Student: The target is a Cupin 2 conserved barrel domain-containing protein from Paulinella, possibly just one domain of it.

Target sequence: MRLTEKWGFSIGKRWGESNEYKYLATDNLLNYPCPQPGHKDNEVLLEKTHFRLERIHLNSNTTPYGQWNSHKESLWLLIIQGNLVVQLHGENDLRSLTSGDNLVITACHHYRVVQTDLDPGTICLGLFWSD

Starting minibinder: NSEKEAKRAMKRSLMRTYSEVLAELLENRKELRAAGGGNEKQIAFVSQLIDTIKADMKLVAKMQ

Here is the predicted structure of the unmutated complex.
Amino acid sequence: MRLTEKWGFSIGKRWGESNEYKYLATDNLLNYPCPQPGHKDNEVLLEKTHFRLERIHLNSNTTPYGQWNSHKESLWLLIIQGNLVVQLHGENDLRSLTSGDNLVITACHHYRVVQTDLDPGTICLGLFWSD
Amino acid sequence: NSEKEAKRAMKRSLMRTYSEVLAELLENRKELRAAGGGNEKQIAFVSQLIDTIKADMKLVAKMQ
Repeated sequence: MRLTEKWGFSIGKRWGESNEYKYLATDNLLNYPCPQPGHKDNEVLLEKTHFRLERIHLNSNTTPYGQWNSHKESLWLLIIQGNLVVQLHGENDLRSLTSGDNLVITACHHYRVVQTDLDPGTICLGLFWSD
Repeated sequence: NSEKEAKRAMKRSLMRTYSEVLAELLENRKELRAAGGGNEKQIAFVSQLIDTIKADMKLVAKMQ
């Protein structure tokens, strides 16, 4: 039985081991420190059994050619700041995204992050879900 | 064709899921407001997220 889904979630803070350490450092989705070059920061904003909503902040954490990411959940990705270039496995053209653009990556589909912005980085809202 | 139906089914699943996300956020904001003072930053953040989700749902509704 999960007791965290209604109130155990701290907006603006990474989902951790204890909710008493969580606090809202900012009132803005965009006003967070950019991760170091080559890194990303994922923050769970809301999570239930069949979905989670994440704020995703990327700084040059690209996937080398010939390597792929995938996950069991489907992903709806919305760019809220900056630019993102993604390659979906099986497609010849790259998907170039900027603020307000979205991308669906279906469950288990392989993809790679080809390019992100440097500091202040690329910020996305990601909905991961399973039926 | 079956590809078209699969895309429509996925769009419905995504919209249903986002509707649940929105409902949860609205309830969280309501409870933050009911708890009294001291929640202003949390209410502002949740309100921004709600507005973003609503805008994103409009994009999903237009998805081909």

How does this design sit?

Tutor: Every structure and outcome here is a computational prediction, untested by experiment. Two helices lie across a largely hydrophobic face of the target's strands. In helix 1, M10, L14, T17 and Y18 cover a patch around target W76, L127 and W129, while E24 forms a salt bridge with target K48. In helix 2, F45 and L49 rest against target L29 and L45, and D56 hydrogen-bonds to target W76. Each mutant is compared with its parent, the best design so far.

Student: What does M10I do?

Tutor: It is predicted to boost binding, and becomes the parent. This helix 1 position keeps target W129 and trades target V104 for T106. The stiffer, branched isoleucine may fit there more neatly than methionine.

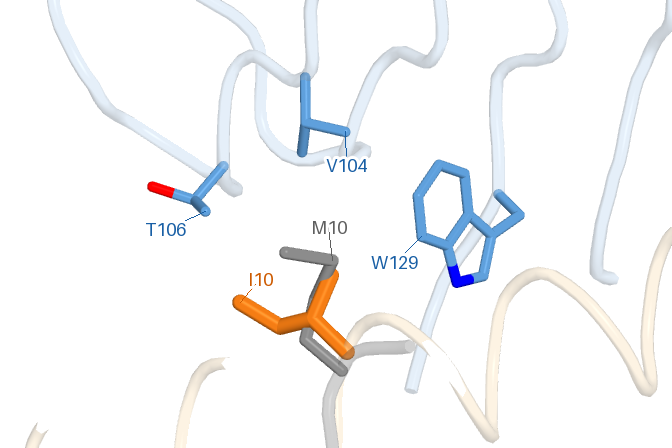
M10I beside target V104, T106 and W129, with the old side chain gray, the new one orange and target residues blue. Only one of the repeated predictions is pictured each time, with dashes for its possible hydrogen bonds; the text goes by what most predictions agree on, which may be fewer bonds.

Student: And E27V+L59M?

Tutor: That mutant scores below the parent and is dropped. Position 27 in helix 1 has no lasting target contact either way, and position 59 in helix 2 only grazes target G100. The binder shifts and its F45 loses target F9, but the contacts don't reveal which mutation is responsible.

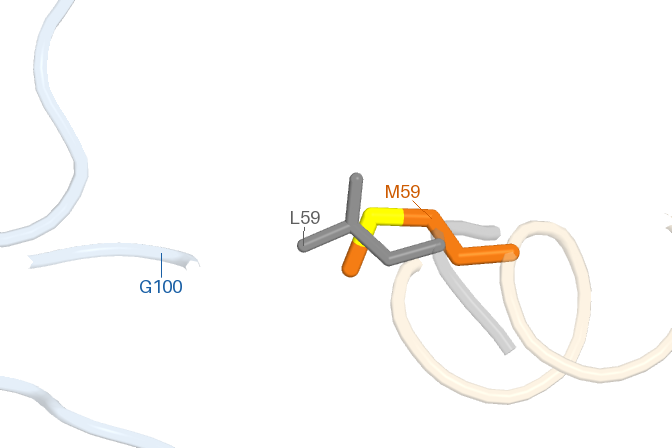
L59M near target G100.

Student: How does L14F+L49Y fare?

Tutor: Predicted affinity is far lower, so the parent stays. L14 normally nestles against target W76 and W129, and L49 against target L45, L53 and L125. The mutant cannot be placed reliably. Aromatic rings may be too bulky for one or both sites.

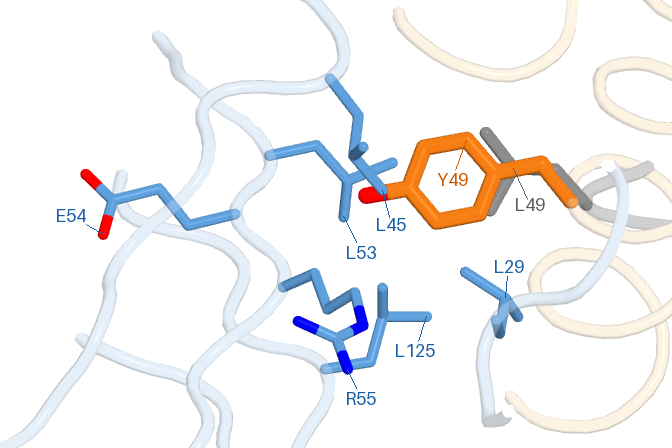
L49Y laid onto the parent's pose, among target L29, L45, L53 and L125.

Student: What about M63Q?

Tutor: It scores level with the parent and isn't kept. Methionine and glutamine both merely brush target N102 from the binder's tail, so the change in polarity probably matters little.

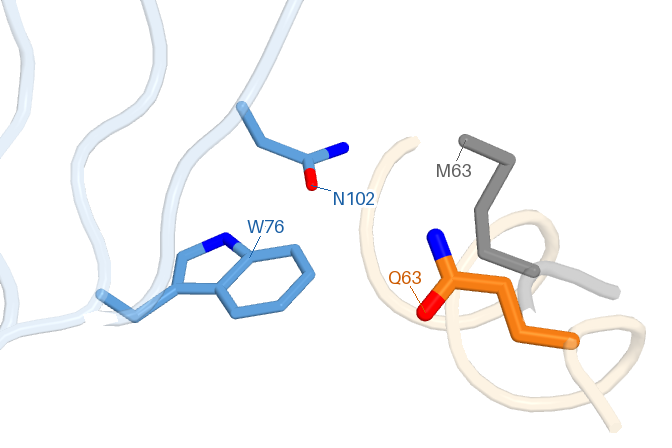
M63Q near target W76 and N102.

Student: What happens with L14W+D56W?

Tutor: The pair is predicted to diminish binding and is set aside. Tryptophan at 14 keeps target W129 but exchanges W76 for V104. At 56, it lies against target W76, N102 and V104, without aspartate's hydrogen bond. The binder moves, S13 loses its hydrogen bond to target W129, and T17 leaves target F51 and L127. The added bulk may displace helix 1.

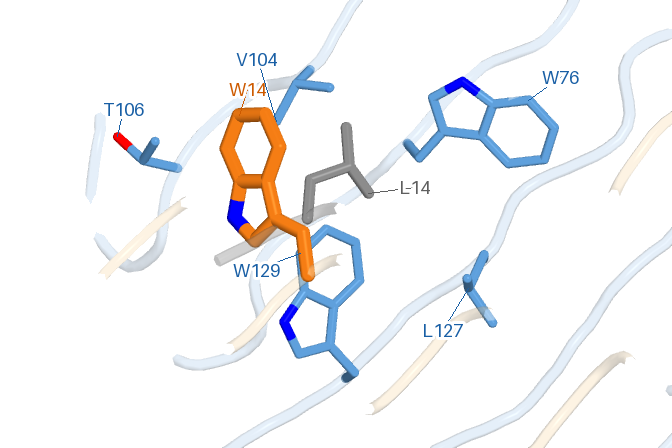
L14W with target W76, V104 and W129.

Student: And D51S+D56G?

Tutor: This mutant scores far above the parent and replaces it. Position 51 in helix 2 has no stable target contact before or after. Glycine at 56 gives up the hydrogen bond to target W76 and the contact with target L78, and only skims W76. Burying a charge on so hydrophobic a surface may have cost more than the bond repaid, though neither mutation is tested alone.

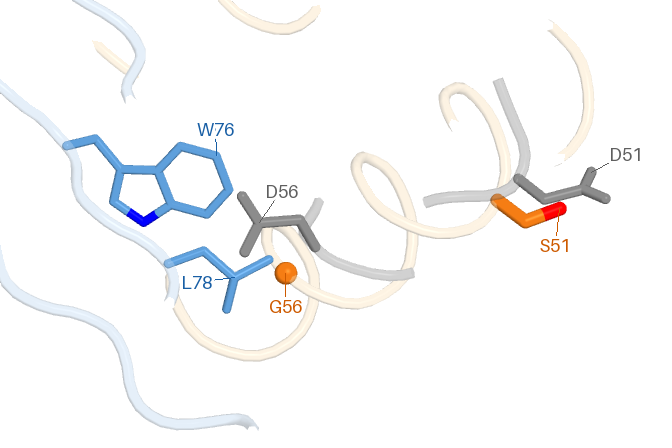
D56G and D51S, with target W76 and L78.

Student: What comes of Y18L+T52I?

Tutor: Predicted affinity is higher, and both mutations carry forward. Y18 has no persistent contact in the parent, whereas leucine settles against target W76 and L127. In helix 2, T52 only brushes several aliphatic side chains, while isoleucine engages target I80. Both mutations remove a hydroxyl, which plausibly suits these greasy patches, but the credit can't be divided.

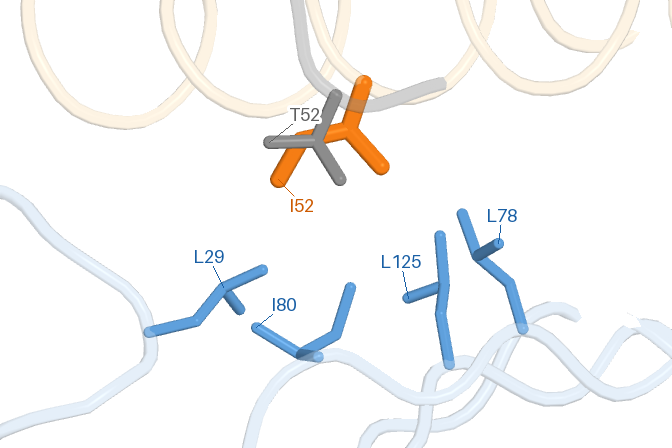
T52I among target L29, L78, I80 and L125.

Student: How about R16K+Q42E?

Tutor: Predicted binding is about the same, and the parent stands. In helix 1, lysine loses arginine's faint touch on target D131. In helix 2, position 42 switches from target Y23 to F9. Neither original contact seems essential.

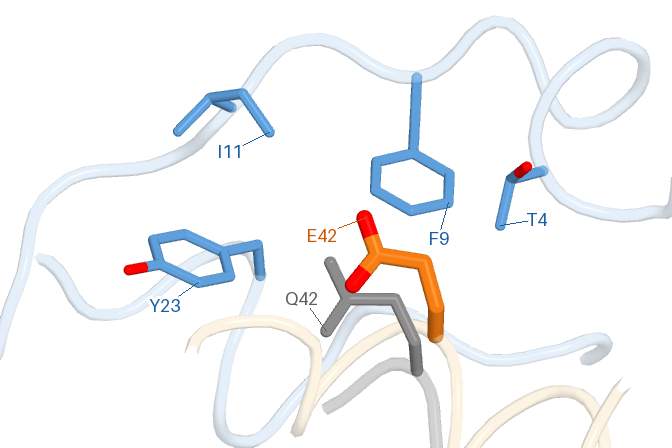
Q42E with target F9 and Y23.

Student: What does L49M do?

Tutor: It ties with the parent, so leucine stays. Methionine keeps target L29 and L45 and also reaches L53 and L125, while the binder's Q42 loses target Y23. A flexible hydrophobic chain appears to fit, but extra contacts needn't raise the score.

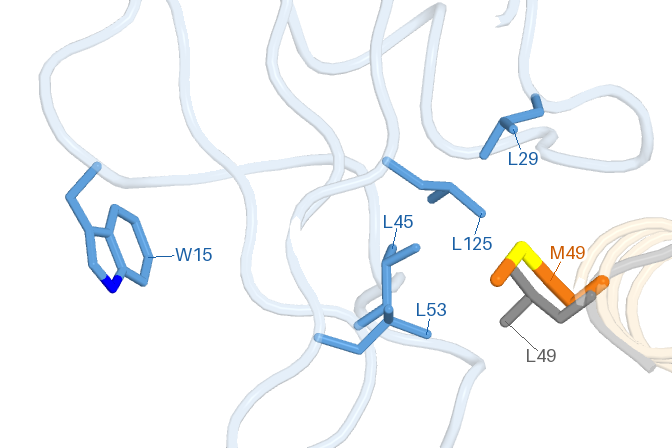
L49M among target L29, L45, L53 and L125.

Student: And L18V?

Tutor: Predicted affinity hardly moves, and it isn't adopted. The shorter valine holds target W76 but loses L127. The binder's V21 picks up that target leucine, which may compensate.

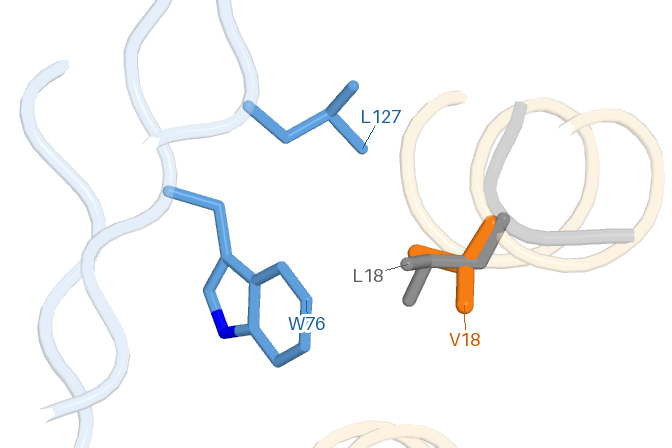
L18V beside target W76 and L127.

Student: What about E20N+A44Q?

Tutor: It is equivalent by the score, leaving the parent in place. In helix 1, E20's hydrogen bond to target H50 gives way to a glancing contact with target F51, suggesting that the bond is dispensable. Position 44 in helix 2 scarcely reaches target D27 with either side chain.

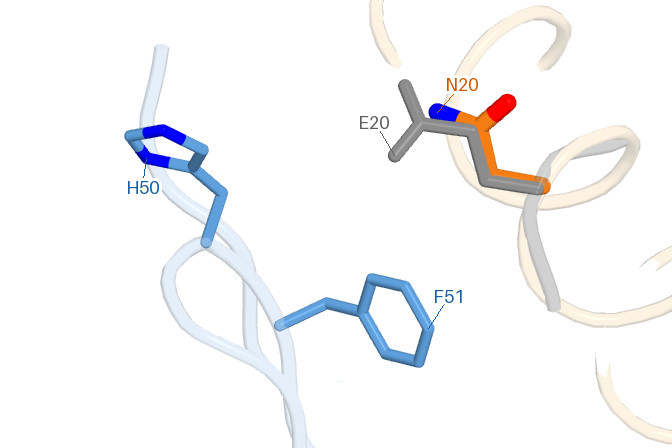
E20N near target H50 and F51.

Student: How does E20L+Q48M compare?

Tutor: It scores alongside the parent and isn't retained. Position 20 again loses its bond to target H50. In helix 2, methionine still touches target L29, but lacks glutamine's hydrogen bond to that backbone and its contact with target N28. The binder also shifts, and the contacts don't explain why so little changes in the score.

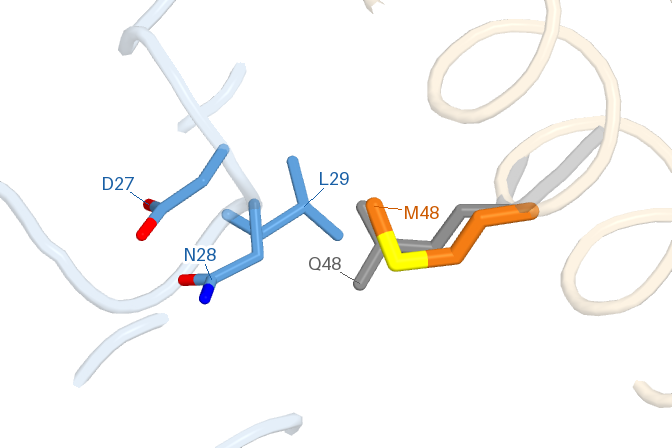
Q48M beside target D27, N28 and L29.

Student: And L18F?

Tutor: No real change in binding is predicted, so L18 remains. Phenylalanine meets the same target residues, W76 and L127, suggesting there is room for a ring. Elsewhere, gains such as V21 reaching target L127 may offset losses such as F45 leaving target L45.

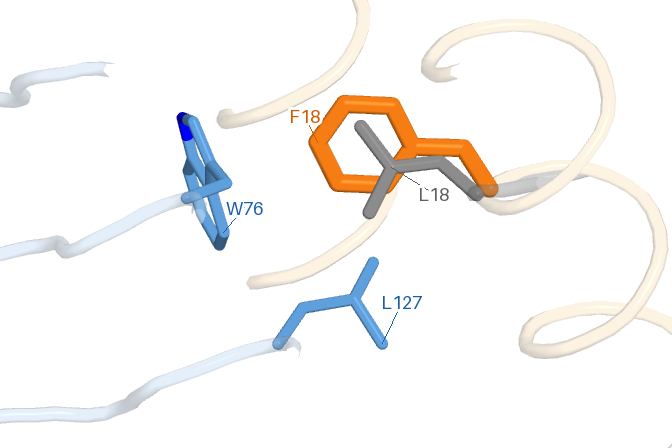
L18F with target W76 and L127.

Student: What does L59I give?

Tutor: Much the same score, and the parent is kept. Leucine hovers at the edge of target L78, G100 and N102, while isoleucine rests on N102. A hydrocarbon against a polar amide probably offers little.

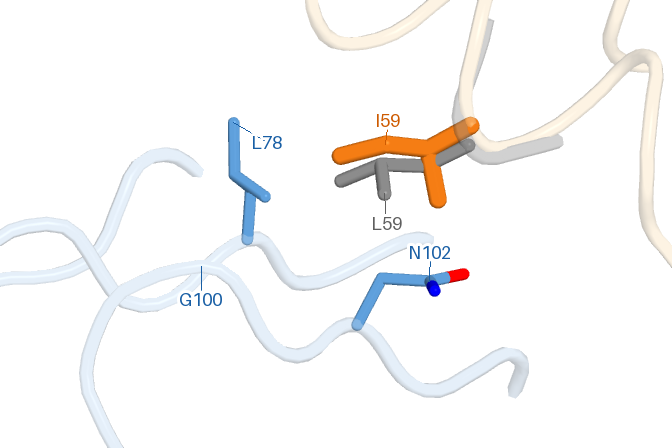
L59I near target L78, G100 and N102.

Student: What happens with L14R+A44R?

Tutor: It is far inferior by the score and is discarded. No dependable binding arrangement emerges. In the parent, A44 only grazes target D27, while L14 sits against target W76 and W129. A charge at that hydrophobic site is the likelier cause, though the pair can't prove it.

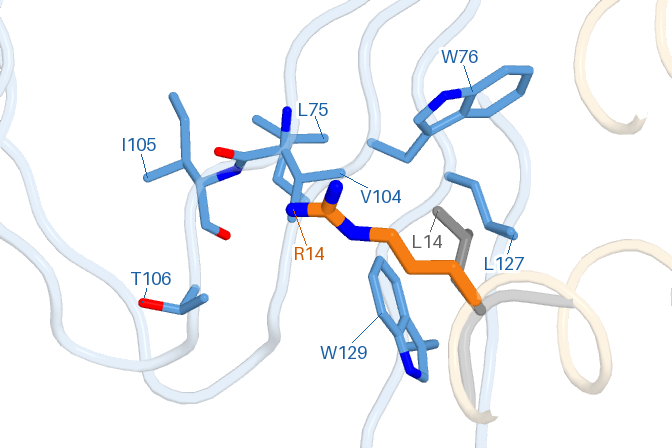
L14R laid onto the parent's pose, near target W76, V104, L127 and W129.

Student: And L14I+V46I?

Tutor: It is predicted to diminish binding sharply, and the parent stays. The binder repositions, with residue 14 on target L78 and I80 instead of W76 and W129. In helix 2, V46 touches target W15, but isoleucine finds no steady partner. Even conservative changes of shape can apparently upset the fit, and either could be responsible.

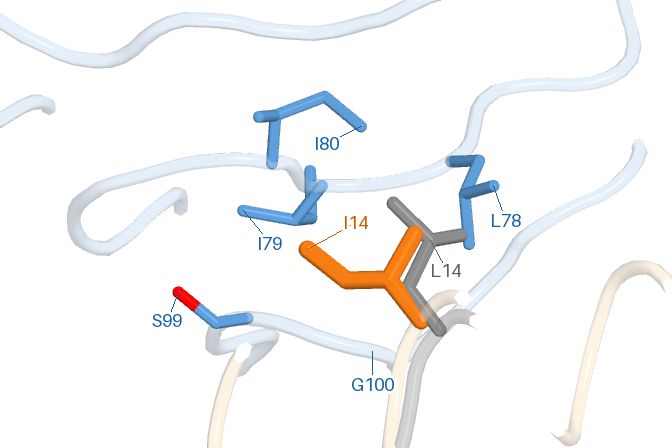
L14I with the parent laid onto the new pose, near target L78 and I80.

Student: How about E20M+I52F?

Tutor: Predicted affinity is essentially unchanged, so neither is carried forward. Methionine leans on target H50 in place of the hydrogen bond. Phenylalanine extends beyond target I80 to L29, L78 and L125, so that patch seems to accept a larger group, with no net benefit in this pair.

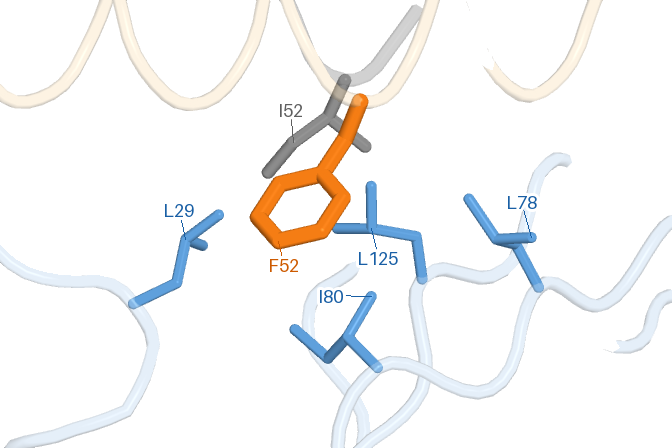
I52F among target L29, L78, I80 and L125.

Student: What does E24Y do?

Tutor: It scores on a par with the parent and isn't taken up. Tyrosine gives up the salt bridge but still touches target L46 and K48, and adds target W7 and F51. The binder's L25 loses target L46. Broader aromatic contact may roughly balance those losses.

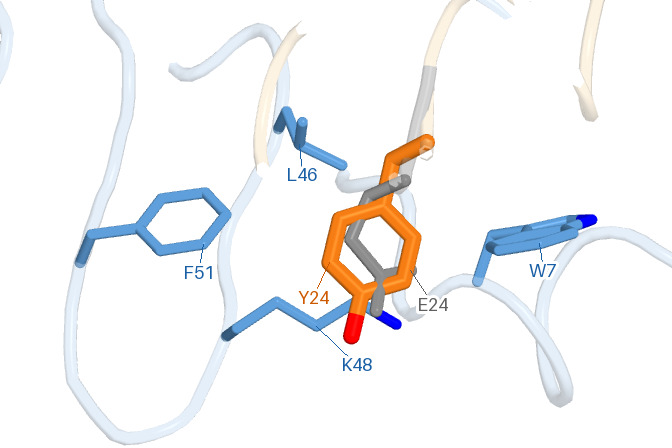
E24Y with target W7, L46, K48 and F51.

Student: Which design is best overall?

Tutor: The one carrying M10I+Y18L+D51S+T52I+D56G. It scores far above the start, and its interface is predicted with confidence.

Final sequence: NSEKEAKRAIKRSLMRTLSEVLAELLENRKELRAAGGGNEKQIAFVSQLISIIKAGMKLVAKMQ

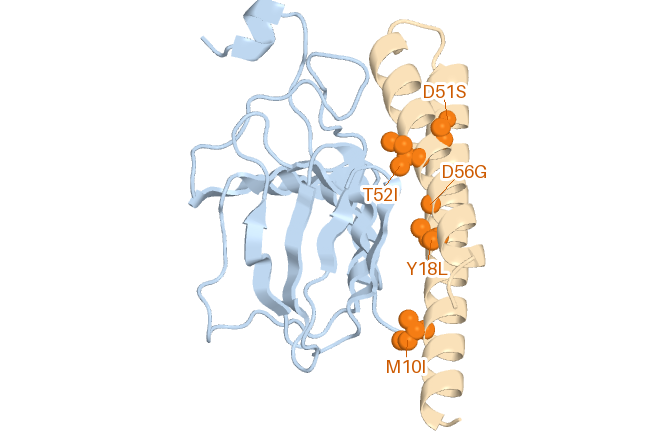
The final complex, with the target pale blue, the binder pale orange and side chains that differ from the start as orange spheres.

Student: So what does this target want from a binder?

Tutor: The predictions favor hydrophobic side chains of the right shape. On helix 1, that means isoleucine at 10 by target T106, leucine at 14 against target W76 and W129, and a nonpolar residue at 18, where leucine, valine and phenylalanine score alike. On helix 2, it means leucine or methionine at 49 against target L29 and L45, and isoleucine or perhaps phenylalanine at 52 over target I80. Glycine at 56 with serine at 51 is strongly favored over two aspartates.

The binder's S13, T17 and F45 also carry the interface, though none is varied. Its polar bonds at 20, 24 and 48 look replaceable, and positions 16, 42 and 63 seem tolerant.

The predictions argue against disturbing L14, since every mutant that changes it scores lower, although each has a second mutation. With the same caveat, they discourage tyrosine at 49, isoleucine at 46, and an acidic or bulky side chain at 56, facing target W76.